# Nanobody variants against an HxlR family transcriptional regulator

The target was an HxlR family transcriptional regulator from Cyanophyceae.

Target sequence: MVPNNEQIILGADCPMRQMLDLLGDKWTPPVLYLLSSGTKRYTDFQRQIPGISKKMLTQTLRRLESAGVVNRTVYPIVPPKVEYNLTPFGEKLIEPIAGLAEWAWQHQEELKLVSERQQMSLSSQKLKL

Starting nanobody, numbered sequentially along the chain: EVQLVESGGGLVQPGGSLTLSCAASGFTIRYLYAAWYRQAPGKKRELVAGIFFSGTTNYMDSVKGRFTISRDNAKNSVYLQMNSLRAEDTAVYYCATRNGFPPREEGVWGQGTLVTVSS

Folding the sequences together gives this model.
């Protein structure tokens, strides 16, 4: 039986949709990118990802651990030492993230213009209210 | 211990060549933006050359065609081949890595290696 091709791009099984569901929040790409250079402690994320709250960082790390992307290792010393590193699958995700970061850096002036256009549109809408 | 160690600086005559090396330890450089900066006496530190994850490179205008940046992921190292050296290339050269977002301050920096171009 030949599958119907009309609807396959947006199905629940679509790999691009599954990847967006995994990576599509604000904090996941920075967290994963930081791990690309090696094992990290919780405070490394707080220091190097400006604006992330403890709540958001904890939620992000927990979600990535449950998805099999990040390992969390607890060393039973005093005080306890907790470290995070990428799983083998997590390491595979770094290439597209690094590519996106590189593209963003190379196009940063155009991205600045995008932000400026959005700010102007938002201000115009507020003035009409 | 996370560090970058530069080597290969020295005294060289105008028109000469040097190869700078930068070895990373305690972290993996493969996916990071890595770059060479330089600072001459009385001047601000300036970007000389950089290399992205993809192997794409960028250079300051005055060194294009004379300097080549490269990365060896197996050796966790970055290099700067400097040819046709000029007196104005005299500076302390620093290796640095960044998380791919250049405005951030959380990169790793080396201690620097002196290059002197003089007769």
């Amino acid at each position: 039986m030949v599958p119907n091709n009309e609807q396959i791009i947006l199905g629940a099984d679509c790999p691009m949709r599954q990847m967006l569901d995994l990576l599509g929040d604000k904090w996941t790409p920075p967290v994963l990118y930081l791990l690309s250079s090696g094992t990290k402690r919780y405070t490394d994320f707080q220091r190097q990802i400006p604006g992330i709250s403890k709540k958001m960082l904890t939620q992000t790390l927990r979600r990535l651990e449950s998805a099999g992307v990040v390992n969390r290792t607890v060393y039973p010393i005093v005080p306890p030492k907790v470290e995070y590193n990428l799983t083998p699958f997590g390491e595979k995700l770094i290439e597209p993230i690094a590519g996106l970061a590189e593209w963003a850096w190379q196009h940063q002036e155009e991205l600045k213009l995008v932000s400026e256009r959005q700010q102007m549109s938002l201000s115009s809408q507020k003035l009409k209210l | 211990e996370v560090q970058l160690v530069e080597s290969g600086g020295g005294l060289v005559q105008p028109g000469g060549s040097l190869t700078l090396s930068c070895a990373a330890s305690g972290f993996t450089i493969r996916y990071l933006y890595a770059a060479w900066y330089r600072q001459a006496p009385g001047k601000k530190r300036e970007l000389v050359a950089g290399i992205f994850f993809s192997g794409t490179t960028n250079y300051m205008d005055s060194v294009k065609g004379r300097f080549t940046i490269s990365r060896d992921n197996a050796k966790n190292s970055v290099y700067l081949q400097m040819n046709s050296l000029r007196a104005e290339d005299t500076a302390v050269y620093y290796c640095a890595t960044r998380n791919g977002f250049p405005p951030r301050e959380e990169g790793v920096w080396g201690q620097g290696t002196l290059v002197t171009v003089s007769s």

All structures and binding effects here are model predictions, and experiments might show otherwise.

## Step 1. Tyr31His/Ser54Lys

The Tyr31His/Ser54Lys variant greatly underperformed the starting template in silico. In CDR1, Tyr31 had lain against target Ser36, Ile94 and Ala98, with a backbone hydrogen bond to target Tyr33. In CDR2, Ser54 had bonded to target Glu102 through both backbone and side chain. The variant could not be placed reliably, perhaps because histidine covered less nonpolar surface or lysine crowded the serine's site.

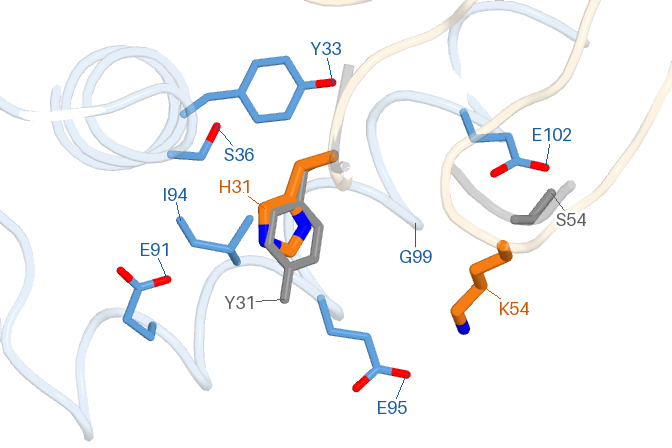
Tyr31His/Ser54Lys near target Tyr33, Ile94 and Glu102, with old side chains gray, new ones orange and target residues blue. Only one of the repeated predictions is pictured each time, with dashes for its possible hydrogen bonds; a bond that most other predictions lack is treated as absent in the text.

## Step 2. Thr28Arg/Phe52Lys

Thr28Arg/Phe52Lys made the nanobody far less likely to bind, by the model. Thr28 in CDR1 had shared a backbone hydrogen bond with target Ser37, while Phe52 in CDR2 had covered target Glu102, Trp105 and Gln106. No dependable complex emerged. Losing the aromatic ring was a plausible cause, although this step did not separate the changes.

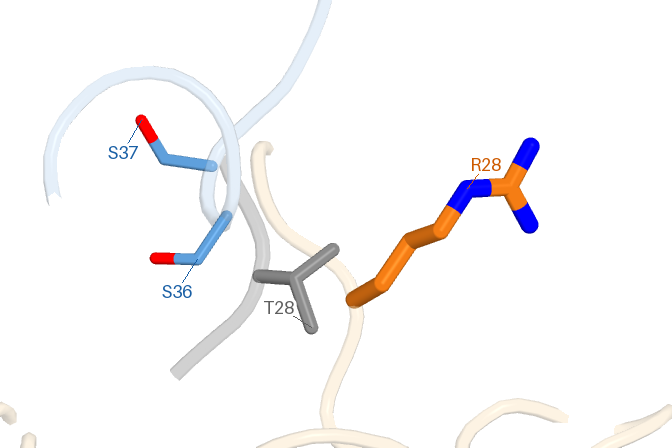
Thr28Arg beside target Ser36 and Ser37.

## Step 3. Tyr33Trp/Phe53Leu

The pair Tyr33Trp/Phe53Leu was computed to be highly unfavorable. The binder's Tyr33 had only grazed the target's Tyr33, whereas Phe53 had rested on helical target residues Glu95 and Ala98. The variant's placement was uncertain, and either extra bulk in CDR1 or a missing ring in CDR2 could have been responsible.

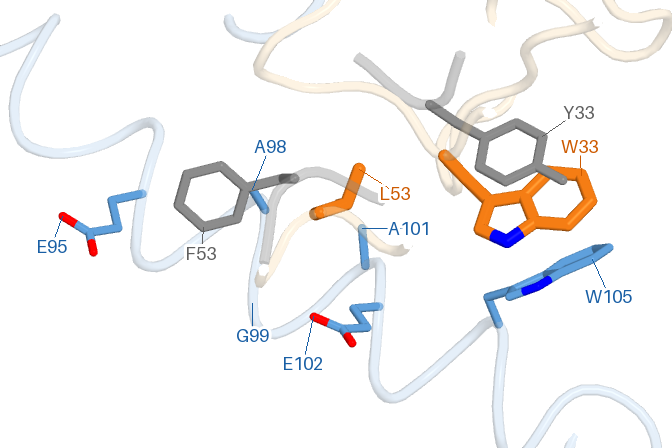
Tyr33Trp/Phe53Leu with target Glu95, Ala98 and Trp105.

## Step 4. Phe27Leu/Phe53Ile

With Phe27Leu/Phe53Ile, the design underperformed in silico by a wide margin. Phe27 in CDR1 had scarcely reached target Ser37, so the loss of Phe53's flat face against target Glu95 and Ala98 seemed the likelier explanation. Without a trustworthy pose, however, an effect of Phe27 on loop shape could not be excluded.

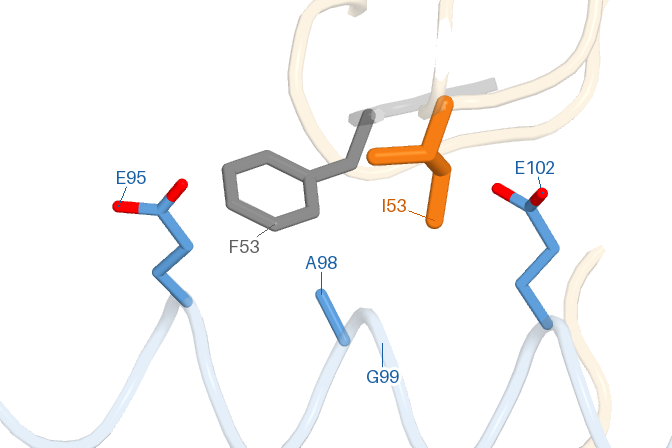
Phe53Ile near target Glu95, Ala98, Gly99 and Glu102.

## Step 5. Thr28Arg/Gly100Leu

Thr28Arg/Gly100Leu outperformed the template in silico and replaced it. Arg28 kept the backbone bond to target Ser37, adding a hydrogen bond to the backbone of Ser36 and a salt bridge with Glu91.

In CDR3, where glycine had offered little contact, Leu100 nestled among target Tyr33, Ala101, Glu102 and Trp105, and its backbone bonded to Trp105. Binder Pro102 also reached target Ile49 and Pro50. Both charge pairing and nonpolar burial may have helped. The result also suggested that Phe52Lys had been the liability in step 2.

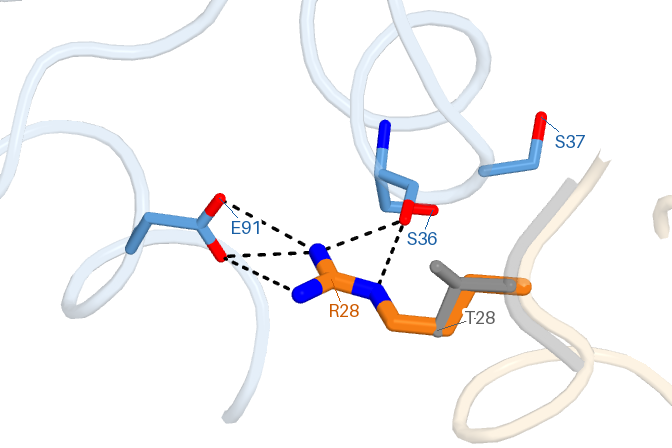
Thr28Arg with target Ser36, Ser37 and Glu91.

## Step 6. Phe27Ile/Ser54Asn

By the model, the Phe27Ile/Ser54Asn variant was much less likely to bind than the template. Phe27 had been marginal to the interface, but Ser54 had hydrogen-bonded to target Glu102, and no convincing pose survived their replacement. Asparagine, like lysine earlier, may have been too large here, though neither was tested alone.

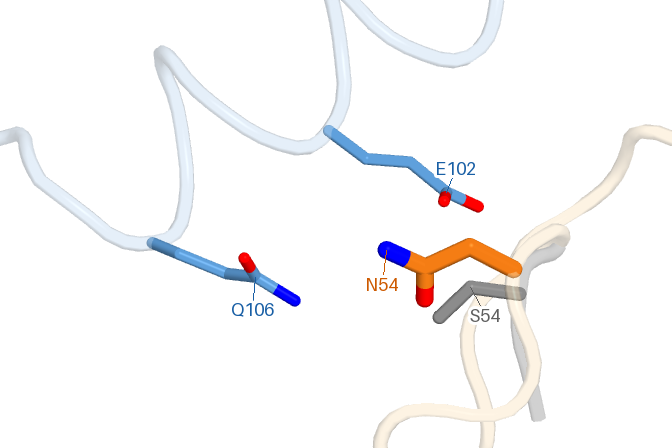
Ser54Asn beside target Glu102 and Gln106.

## Step 7. Phe53Lys

The single change Phe53Lys was computed to be strongly unfavorable. Lysine formed a salt bridge with target Glu95 and still touched Ala98, but lost the ring's contact with Gly99. Binder Pro102 also left target Ile49 and Pro50. Alanine and glycine leave a shallow patch on a helix, which apparently suited a broad ring better than a flexible, charged chain.

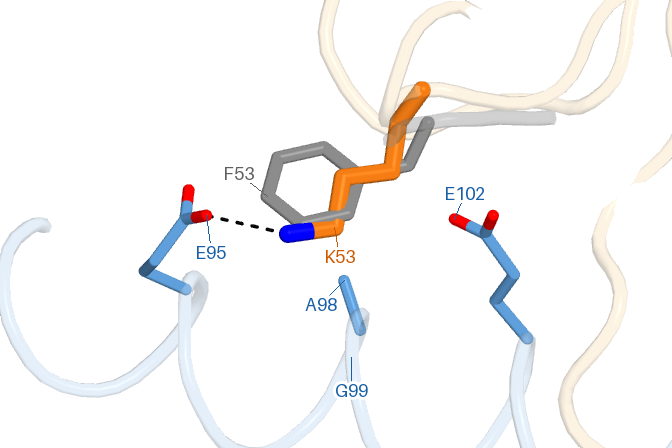
Phe53Lys with target Glu95, Ala98 and Gly99.

## Step 8. Phe52His/Leu100Met

Phe52His/Leu100Met underperformed the template in silico. His52 preserved contact with target Glu102. Met100 still met target Glu102 and Trp105, but gave up Tyr33, Ala101 and the hydrogen bond to Trp105, while binder Pro102 lost target Ile49 and Pro50. Branched leucine probably filled this site better, although histidine may have shared the cost.

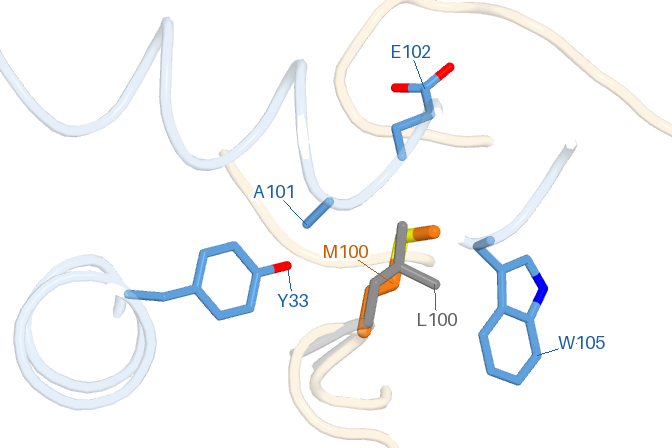
Leu100Met among target Tyr33, Ala101, Glu102 and Trp105.

## Step 9. Asn99Leu/Arg104Ser

The CDR3 changes Asn99Leu/Arg104Ser were computed to be roughly neutral, and the template was kept. Leu99 retained contact with target Tyr33 and added Leu34, and binder Phe101 gained target Ile97. Ser104, however, nearly lost arginine's contact with target Pro50. These effects may have canceled out, or each may have mattered little.

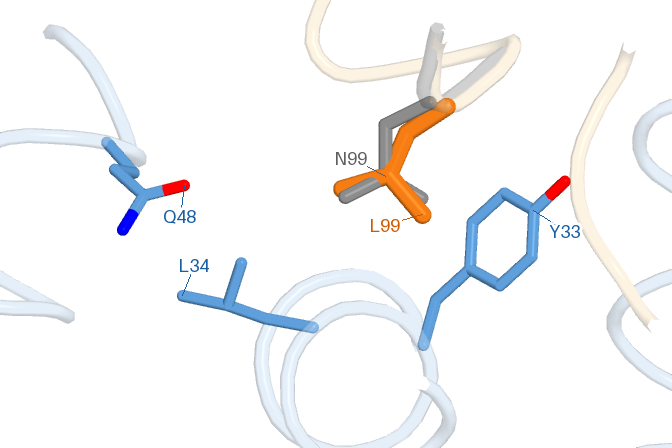
Asn99Leu near target Tyr33, Leu34 and Gln48.

## Step 10. Leu32Phe

Leu32Phe left the nanobody far less likely to bind, by the model. Leucine had only brushed target Tyr33. The larger ring settled against target Ser37, as did binder Phe27, while Arg28 lost its packing there and its hydrogen bonds to target Ser36 and Ser37. The added bulk appeared to rearrange CDR1, trading well-aligned bonds for less useful contacts.

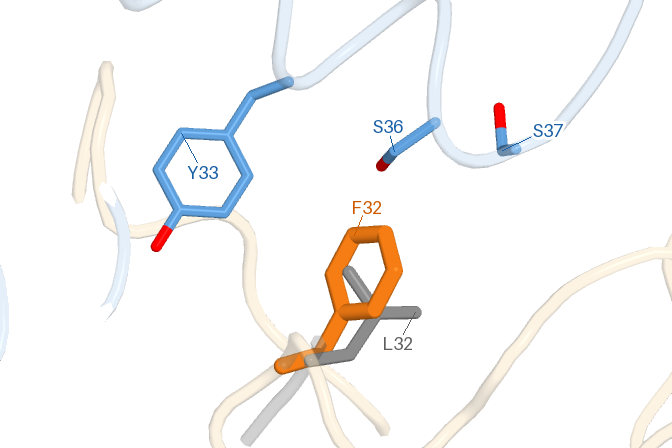
Leu32Phe with target Tyr33, Ser36 and Ser37.

## Step 11. Arg104Asp

The charge reversal Arg104Asp was computed to be favorable and was carried forward. Arginine had leaned on target Pro50, whereas aspartate had no lasting partner. Elsewhere, target Tyr33 gained packing from binder Leu32 and a backbone hydrogen bond from Leu100 but lost Phe101, and binder Phe53 reached target Glu102.

Direct contacts at position 104 did not explain the gain. A negative charge may have suited nearby target Arg47 or shifted CDR3.

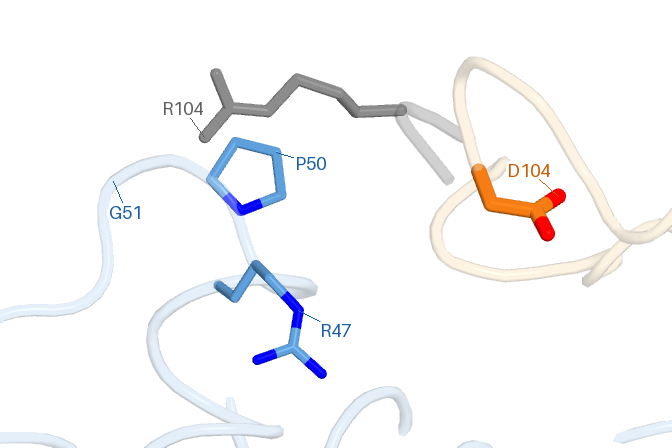
Arg104Asp near target Arg47, Pro50 and Gly51.

## Step 12. Arg28Ser/Asn99Gly

Against the updated template, Arg28Ser/Asn99Gly underperformed in silico. Ser28 held on to target Ser37 but lacked arginine's salt bridge with Glu91 and its bond to the Ser36 backbone. Gly99 surrendered most of asparagine's contact with target Tyr33. Either loss could have accounted for the decline.

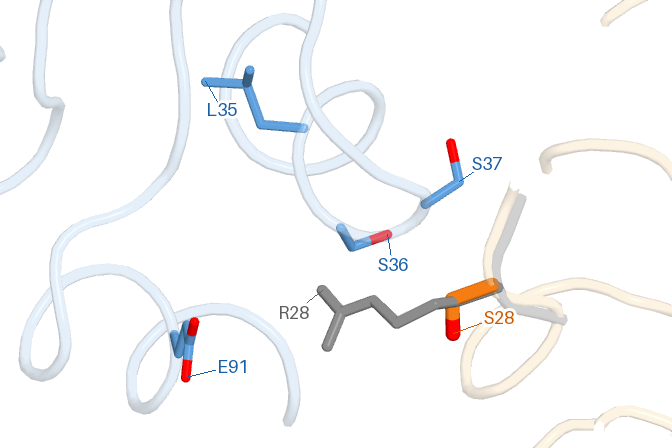
Arg28Ser beside target Ser36, Ser37 and Glu91.

## Step 13. Asn99Gly/Pro103Ser

The Asn99Gly/Pro103Ser variant was more likely to bind, by the model, and became the template. Gly99 again made little contact with target Tyr33. Ser103 exchanged proline's packing against target Trp105 for a hydrogen bond to the backbone of Gln48.

Binder Arg98 now met target Trp105, and Phe101 gained target Tyr33 and Ile97. Meanwhile, Phe52 lost target Gln106, and Pro102 lost target Pro30 and Ile49. Adding glycine and removing proline both free the backbone, which may have let CDR3 settle differently. Neither change could be credited alone.

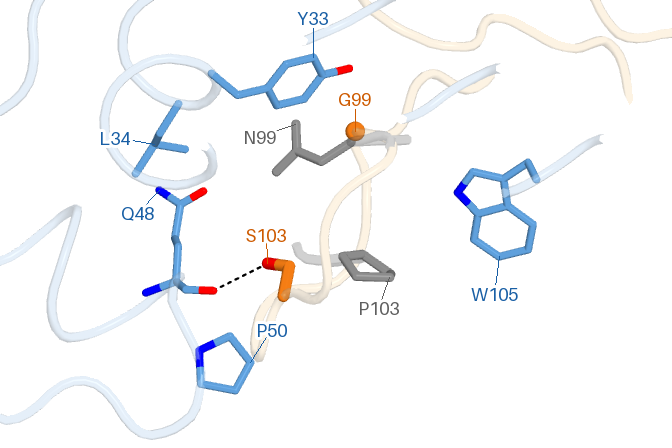
Asn99Gly/Pro103Ser with target Tyr33, Gln48 and Trp105.

## Step 14. Ser103Arg

On its own, Ser103Arg was computed to be unfavorable. The hydrogen bond to target Gln48 disappeared, and arginine found no stable alternative. Packing was also lost between binder Phe53, Leu100 and Glu105 and target Glu102, Tyr33 and Arg47, respectively. A short hydroxyl side chain probably fitted against the target backbone more easily than a long, positive one.

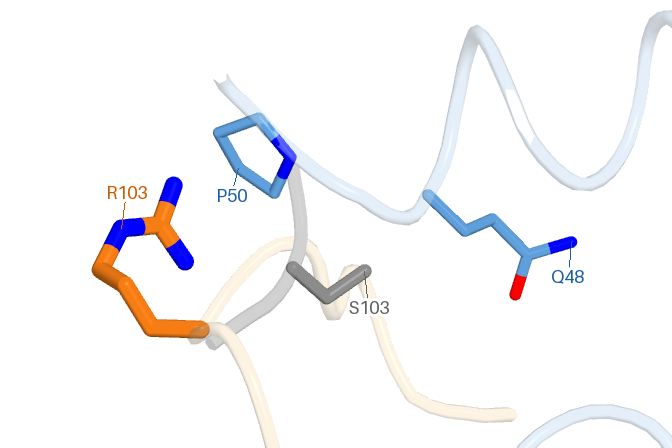
Ser103Arg near target Gln48 and Pro50.

## Step 15. Leu100Arg/Phe101Val

In silico, Leu100Arg/Phe101Val severely underperformed the template. Of leucine's partners, Arg100 kept only target Ala101, losing even the backbone bonds to Tyr33 and Trp105. Phe101 had spanned target Pro29, Pro30, Tyr33, Ile97 and Ala101, but valine merely skimmed Tyr33. Binder Thr56 also lost its bond to target Glu102. This largely nonpolar surface was probably ill served by the added charge, the smaller side chain or both.

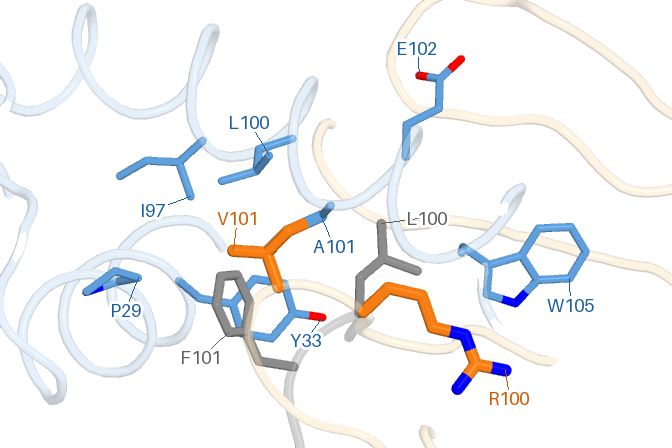
Leu100Arg/Phe101Val among target Pro29, Tyr33, Ile97, Ala101 and Trp105.

## What the predictions favor

The best design was the template from step 13, carrying Thr28Arg/Asn99Gly/Gly100Leu/Pro103Ser/Arg104Asp. It greatly outperformed the starting nanobody in silico, and its interface was predicted with confidence.

Final sequence: EVQLVESGGGLVQPGGSLTLSCAASGFRIRYLYAAWYRQAPGKKRELVAGIFFSGTTNYMDSVKGRFTISRDNAKNSVYLQMNSLRAEDTAVYYCATRGLFPSDEEGVWGQGTLVTVSS

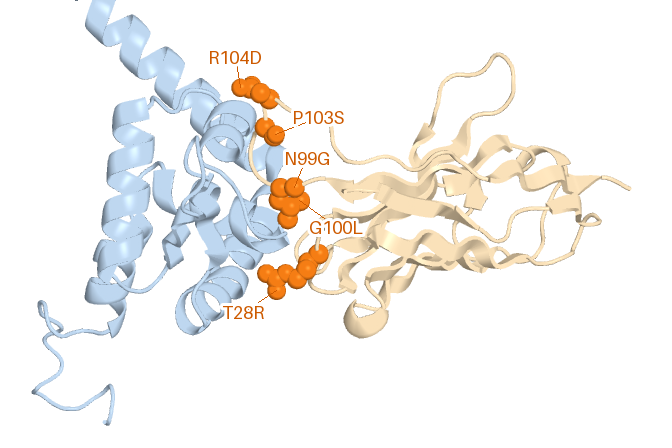
The final complex, with the target pale blue, the binder pale orange and side chains that differ from the start as orange spheres.

The predictions favor a nonpolar center laid across the target's helices. In CDR3, this means a branched Leu100 between target Tyr33 and Trp105, next to an aromatic Phe101 reaching target Pro29, Pro30 and Ile97. Binder rings at 31, 52 and 53 cover the target helix from Ile94 to Trp105, with the clearest evidence for Phe53.

Around that center, they favor closely matched polar groups: a long, positive Arg28 for target Ser36 and Glu91, small hydroxyl residues at 54 and 56 for target Glu102, and serine at 103 for the backbone of target Gln48. Aspartate is preferred to arginine at 104. In the final complex, its backbone also bonded to target Gln48, while binder Glu105 paired with target Arg47. Binder position 99 appears more tolerant.

The predictions argue against extra bulk at 32, lysine at 53 and arginine at 103. Paired changes also caution against positive charge at 52, 54 or 100 and a small residue at 101. A new salt bridge or contact is unlikely to help if it displaces existing packing or hydrogen bonds.